Q: A lone histidine sits in a mostly helical site on this target, the phage integrase SAM-like domain-containing protein from Flavobacterium. The binder is a nanobody, numbered sequentially rather than by an antibody scheme.

Target: MLISIFQYHNNKIKELVGKEYAPGTLELYKTSLSHTIEFLQWKYKVSDIEINKIDRAFITEYEFWLRSVRNCANNTAVKYIKNFSEIMKLCLAND

Starting binder: EVQLVESGGGLVQAGDSLRLSCTASGRTSSDYVTAWFRQAPGKEREFVSVIWLLSGGTDYADSVRGRFSISADSAKNTVYLQMNSLKPEDTAVYYCAVVDINNVGNVRKPEDYQHWGQGTQVTVSS

The predicted pose of the binder on its target:
């Protein structure tokens, strides 16, 4: 499940703030988590989603939502998508 | 650890407005998802509104959408619920609740919130 893995990853980053991660890095991941939760509620009316149901259409709609509904600046939306992609890579690596 | 205190309730007439406040003290955090719930006599707690403090995003129950507005003042550690065009059906005890974004499940379910205020009574007479 995407949100639970994202939450797990953020809690691991939190343990490493000041060592391997700047405090601002954790804040970006937490904000990305918030937007992901909000998008799932907005688009699908669900609190979480299975990783195998995340396809290219999902990513395209999420990026559109960030730019249009949340009115994120271009560079900010890119950062949120990058953080989301890192979580997806971790999900695929661990099943 | 975090304490929540609601205020601003009272007795009003249909069509009136009220603003509720939820002030946090102790271990406050911008990581909180903050929600308002309400409970009418003999009914279960019902979702009213939510704000994601990190992003500023908001959502509302359909029954209050367009009439209620949730906002935050981070400098005061306070979340507000502006209630306009009040109806007798809005009569309830209103509670604020918080949960850390890293622990949240379903934002519309009361059981997924970690900390609750004591509630403030809102009574709307016809």
């Amino acid at each position: 499940m995407l949100i639970s893995i994202f939450q797990y990853h953020n809690n691991k980053i939190k343990e490493l703030v000041g060592k391997e991660y700047a405090p601002g890095t954790l804040e970006l991941y937490k904000t990305s988590l918030s937007h992901t939760i909000e998008f799932l509620q907005w688009k699908y009316k669900v609190s979480d989603i299975e990783i195998n149901k995340i396809d290219r259409a999902f990513i395209t709609e999420y990026e559109f939502w960030l730019r249009s509904v949340r009115n994120c600046a271009n560079n900010t939306a890119v950062k949120y998508i990058k953080n989301f992609s890192e979580i997806m890579k971790l999900c695929l690596a661990n099943d | 650890e975090v304490q929540l205190v609601e205020s601003g309730g009272g007795l009003v007439q249909a069509g009136d407005s009220l603003r509720l406040s939820c002030t946090a003290s102790g271990r406050t955090s911008s990581d909180y998802v903050t929600a308002w719930f309400r409970q009418a006599p003999g009914k279960e707690r019902e979702f009213v509104s939510v704000i994601w403090l990190l992003s500023g995003g908001t959502d509302y129950a359909d029954s209050v959408r367009g009439r209620f507005s949730i906002s935050a003042d981070s400098a005061k550690n306070t979340v507000y619920l502006q209630m306009n065009s009040l109806k007798p059906e809005d009569t309830a005890v209103y509670y604020c609740a918080v949960v850390d974004i890293n622990n949240v499940g379903n934002v519309r379910k009361p059981e997924d919130y970690q900390h609750w205020g004591q509630g403030t009574q809102v009574t709307v007479s016809s």

How do they meet?

A: All structures and binding outcomes here are predictions from a modelled interface, not measurements. The binder's CDR1 reaches target K30, CDR2 lies across K30, H35, I37 and E38, and CDR3 runs along Q7, N10, L33, S34 and I37. Each trial makes substitutions in the parent, the best design so far.

Q: Trial 1 makes G57->R and N102->W. Binder G57 grazes target E38 and R70, while N102 hydrogen-bonds to target N10. What happens?

A: It ranks far lower, with no dependable pose. Tryptophan may be unable to keep that hydrogen bond, and arginine may crowd CDR2.

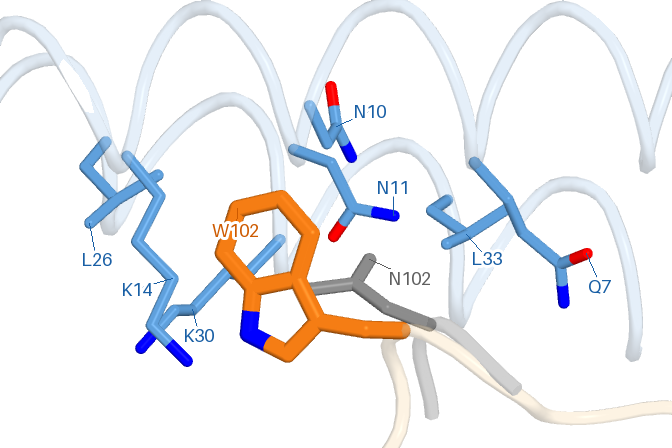
N102->W near target Q7, N10 and N11, with the old side chain gray, the new one orange and target residues blue. Each close-up shows one of several predicted models, with close polar atoms joined by dashes; some don't hold up in repeat predictions, and the text doesn't count them.

Q: Trial 2 tries D31->Q and S55->N. D31 forms a salt bridge with target K30, close to the like-charged E27. S55 rests against target H35 and hydrogen-bonds to E38 and, through backbone, R70.

A: The modelled interaction gets much weaker, and placement is uncertain. Losing the charge or the hydroxyl could be responsible.

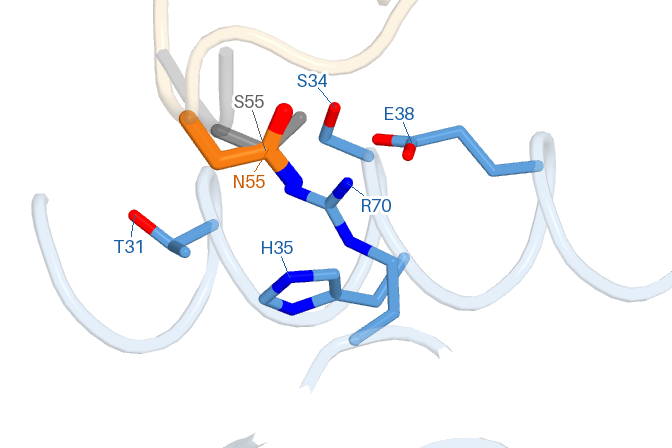
S55->N overlaid on the parent's pose, near target H35, E38 and R70.

Q: Trial 3 combines S55->T, at that same position, with N103->Q, where asparagine brushes target Q7.

A: It ranks higher and becomes the parent. Both positions keep their contacts. Binder N106 now meets target S47, and framework R65 approaches the like-charged target K45. Threonine may steady the loop while retaining the hydroxyl, though neither substitution is tested alone.

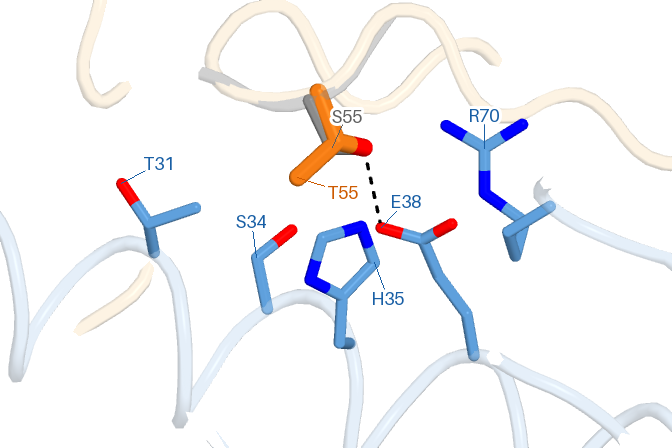
S55->T near target H35, E38 and R70.

Q: In trial 4, D31->Y replaces the partner of target K30, and W52->M replaces a ring lying against target I37 and E38.

A: The variant is inferior by the score. Y31 touches K30 without a salt bridge, and M52 keeps both neighbours. Binder T55 and N102 gain hydrogen bonds to target S34 and N11 respectively, which apparently cannot offset the lost charge or ring.

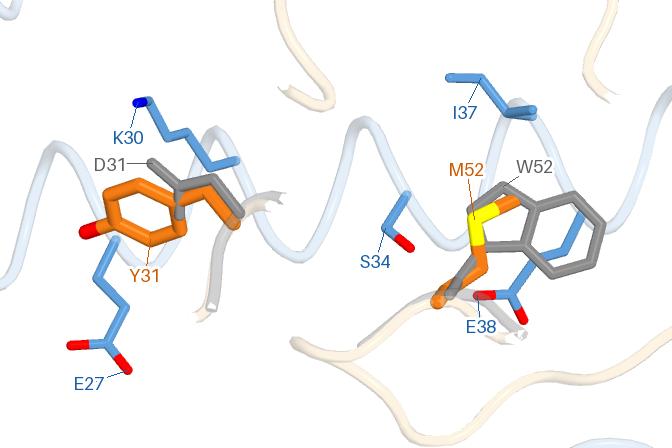
W52->M and D31->Y near target E27, K30, I37 and E38.

Q: Trial 5 pairs W52->Y with I101->S. I101 nestles against target L33, S34 and I37, with a backbone hydrogen bond to Q7.

A: A far weaker binder is expected, and no reliable pose emerges. Serine probably leaves that hydrophobic patch poorly covered.

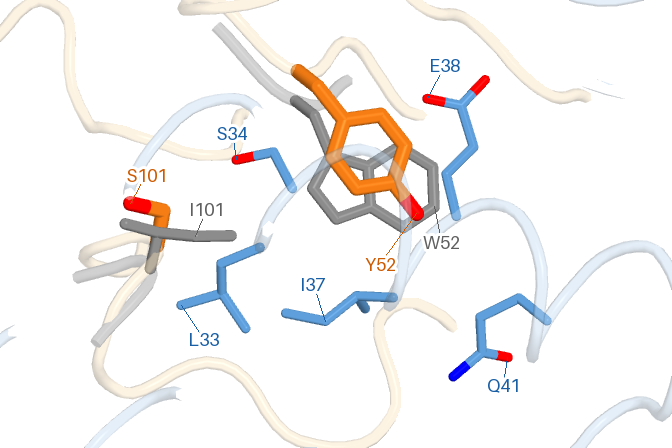
I101->S and W52->Y near target L33, I37 and E38.

Q: What about trial 6, with D31->F opposite target K30 and N106->Y at the contact with target S47?

A: It ranks lower, and its docking is unclear. Phenylalanine cannot form the salt bridge, although the larger residue at 106 may also matter.

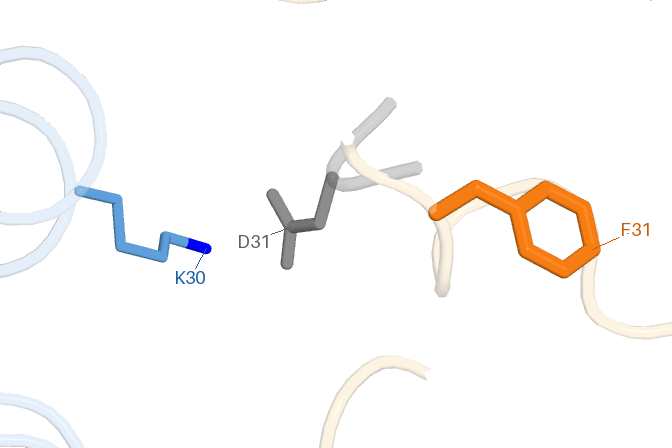
D31->F overlaid on the parent's pose, beside target K30.

Q: Trial 7 makes I101->T at the target's L33 and I37 patch, plus N102->W at the bond to target N10.

A: This is far inferior by the score, without a trustworthy pose. Threonine keeps isoleucine's branching but offers less hydrocarbon, and tryptophan may again be too bulky.

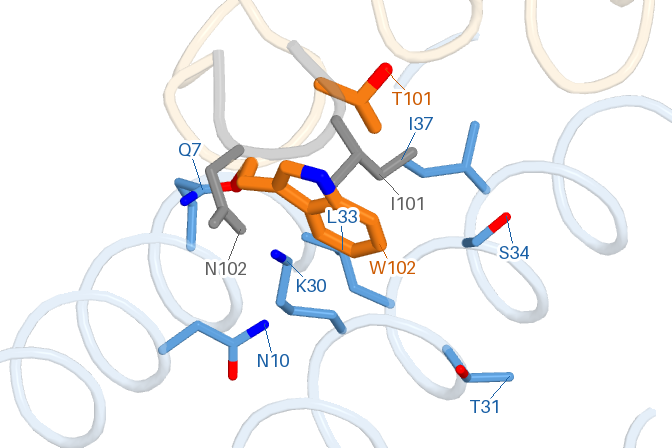
N102->W and I101->T near target N10, L33 and I37.

Q: Trial 8 introduces W52->K, against target I37 and E38, and G57->Y, at the edge of target E38 and R70.

A: The modelled interaction weakens sharply, leaving the geometry unresolved. Lysine could pair with E38 in principle, but it lacks a flat packing face, and tyrosine may not fit in glycine's place.

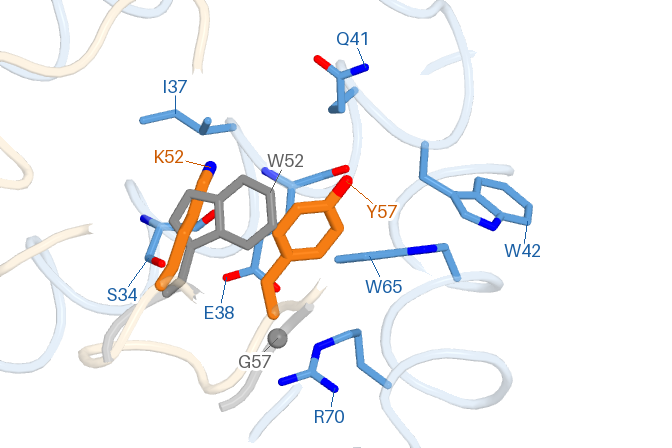
W52->K and G57->Y overlaid on the parent's pose, near target I37, E38 and R70.

Q: Trial 9 revisits G57->R beside target E38 and R70, adding R108->Q, where arginine skims target Q41.

A: It ranks far lower and has no convincing placement. G57->R has now fared poorly with two partners, suggesting crowding or repulsion from R70.

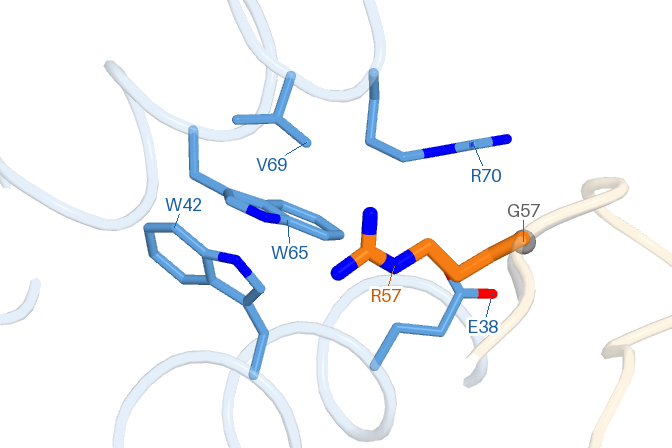
G57->R near target E38, W65 and R70.

Q: Trial 10 brings two rings: I101->Y at target L33, S34 and I37, and N106->F at target S47.

A: It is expected to bind much more weakly, with the pose in doubt. Position 101 may need isoleucine's particular shape, though the ring at 106 could contribute.

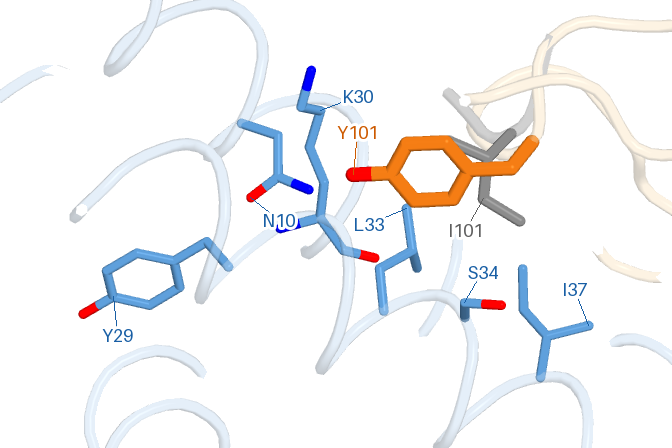
I101->Y overlaid on the parent's pose, near target L33, S34 and I37.

Q: In trial 11, W52->N changes the cover over target I37, and T55->L changes a residue bonded to target E38 and R70.

A: By the score it is greatly inferior, and no pose is credible. Removing both the ring and the hydroxyl plausibly loosens CDR2's hold around E38.

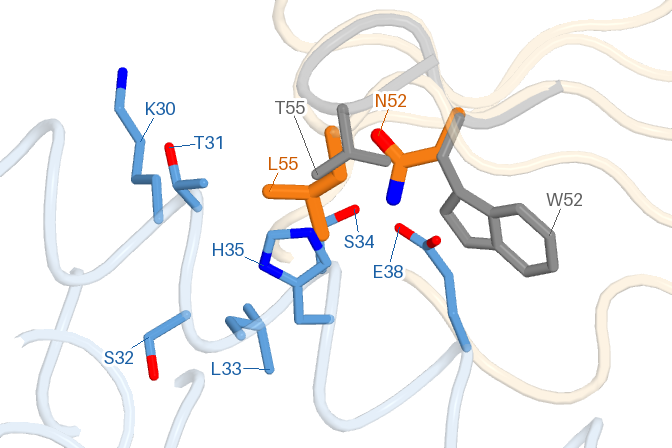
T55->L and W52->N overlaid on the parent's pose, near target S34, H35 and E38.

Q: Trial 12 uses W52->A, at target I37 and E38, with G56->D, where glycine lightly touches target R70.

A: The modelled interaction becomes far weaker, and the arrangement cannot be trusted. Alanine probably leaves a gap, while aspartate may strain the turn.

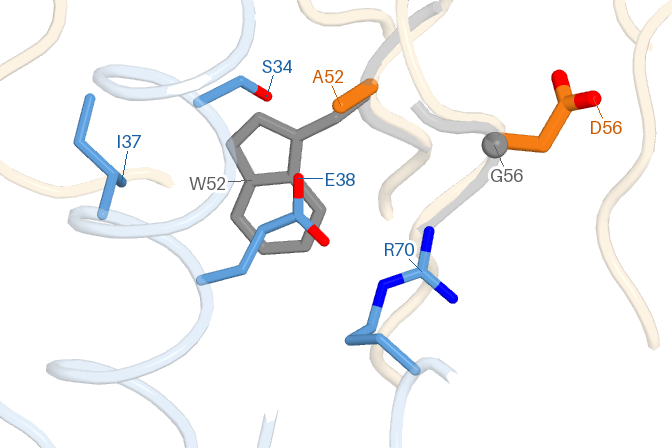
W52->A and G56->D overlaid on the parent's pose, near target I37, E38 and R70.

Q: Trial 13 makes L54->I and R108->T. In the parent, L54 leans on target K30 and S34, and R108 has that faint contact with target Q41.

A: It ranks far higher and is the new parent. I54 keeps K30 but loses S34, and T108 still only grazes Q41. These contacts do not explain the gain, which belongs to the pair.

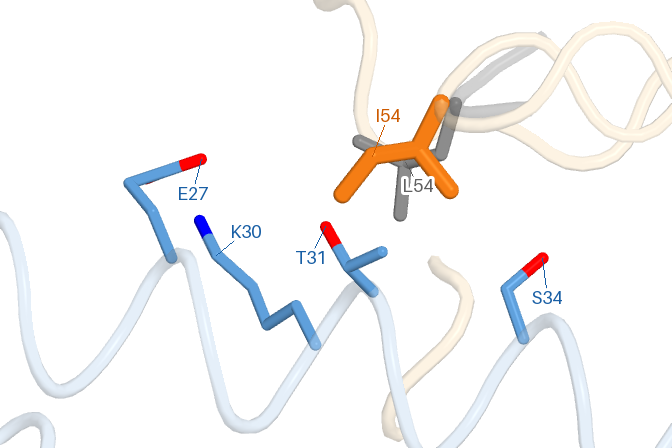
L54->I near target K30, T31 and S34.

Q: Trial 14 adds charges: G57->D by target E38 and R70, and N102->R at the bond to target N10.

A: Much weaker binding is expected, with no settled pose. Aspartate may repel E38, and arginine may overreach N10.

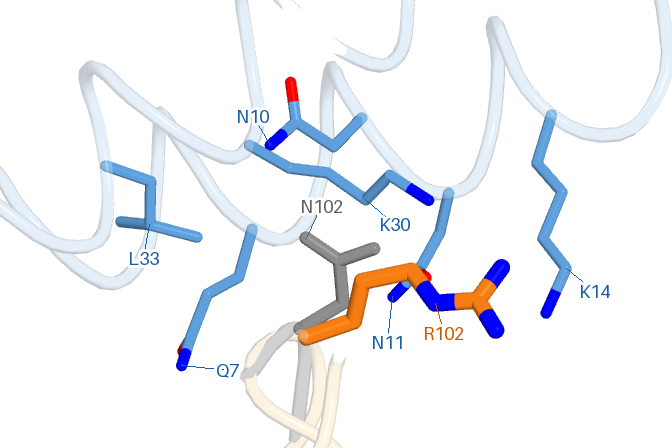
N102->R overlaid on the parent's pose, near target N10, N11 and K14.

Q: Trial 15 combines W52->Y, over target I37 and E38, with G57->Q, next to target E38 and R70.

A: It ranks far lower. Y52 keeps E38 but loses I37, Q57 presses against E38 and R70, and binder R65 leaves target K45. The added side chain at 57 may push CDR2 out of position.

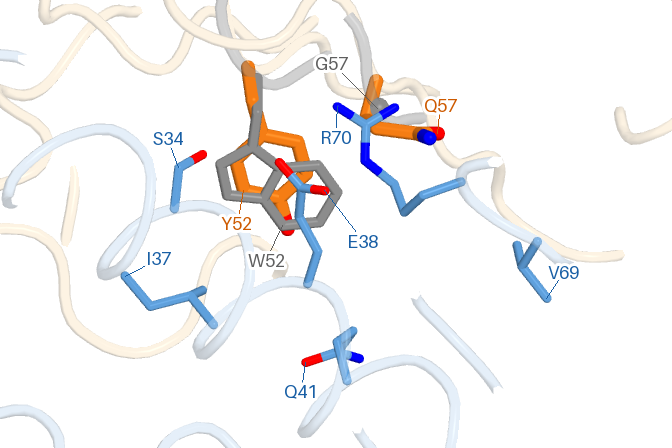
W52->Y and G57->Q near target I37, E38 and R70.

Q: Trial 16 joins W52->Y, at the same I37 and E38 surface, with Q114->D, where glutamine has no consistent target contact.

A: It is superior by the score, so both substitutions are kept. Y52 holds I37 and E38, binder T55 gains target T31, and D114 makes no lasting contact. Tyrosine can evidently be accommodated, which points to I101->S and G57->Q as the likelier problems in trials 5 and 15. It does not show that tyrosine causes this gain.

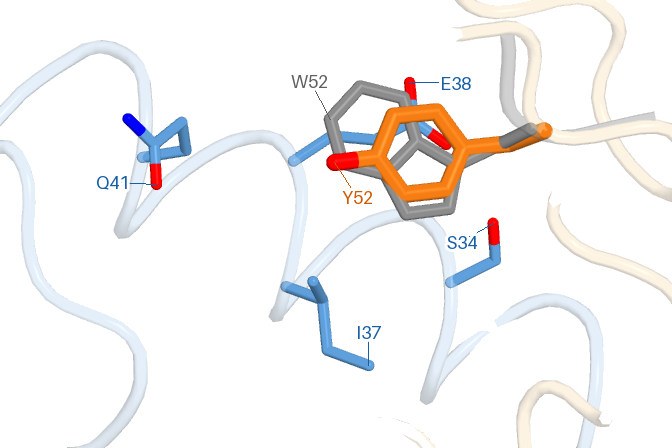
W52->Y near target S34, I37 and E38.

Q: Which design is best overall?

A: The one from trial 16, carrying W52->Y, L54->I, S55->T, N103->Q, R108->T and Q114->D. It ranks far higher than the start, and its predicted interface is confident.

Final binder: EVQLVESGGGLVQAGDSLRLSCTASGRTSSDYVTAWFRQAPGKEREFVSVIYLITGGTDYADSVRGRFSISADSAKNTVYLQMNSLKPEDTAVYYCAVVDINQVGNVTKPEDYDHWGQGTQVTVSS

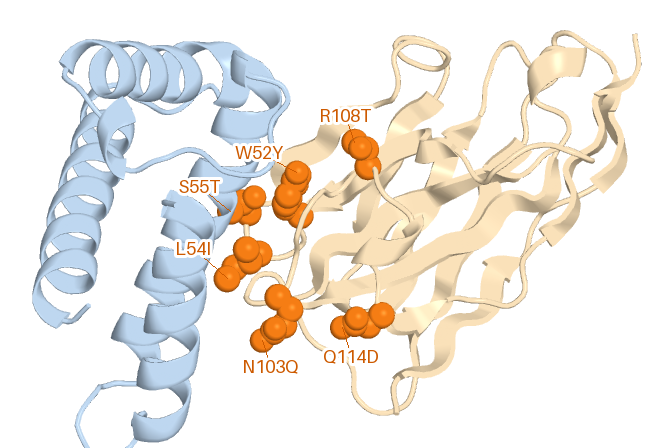
The final complex, with the target pale blue, the binder pale orange and side chains differing from the start as orange spheres.

Q: What does this target want from a binder?

A: The predictions favor an acidic residue at binder 31 to pair with target K30, and an aliphatic one at 54 against the same lysine. They favor tryptophan or tyrosine at 52 over target I37 and E38, and a small hydroxyl-bearing residue at 55 beside H35 and E38. In CDR3, they favor I101 on target L33 and I37, N102 bonding to N10, and backbone bonds from 101 and 104 to Q7.

They disfavor replacing the glycines at 56 and 57, losing the ring at 52 or the charge at 31, polar or aromatic replacements at 101, and bulk at 102 or 106. Because every substitution comes paired with another, these preferences remain inferences.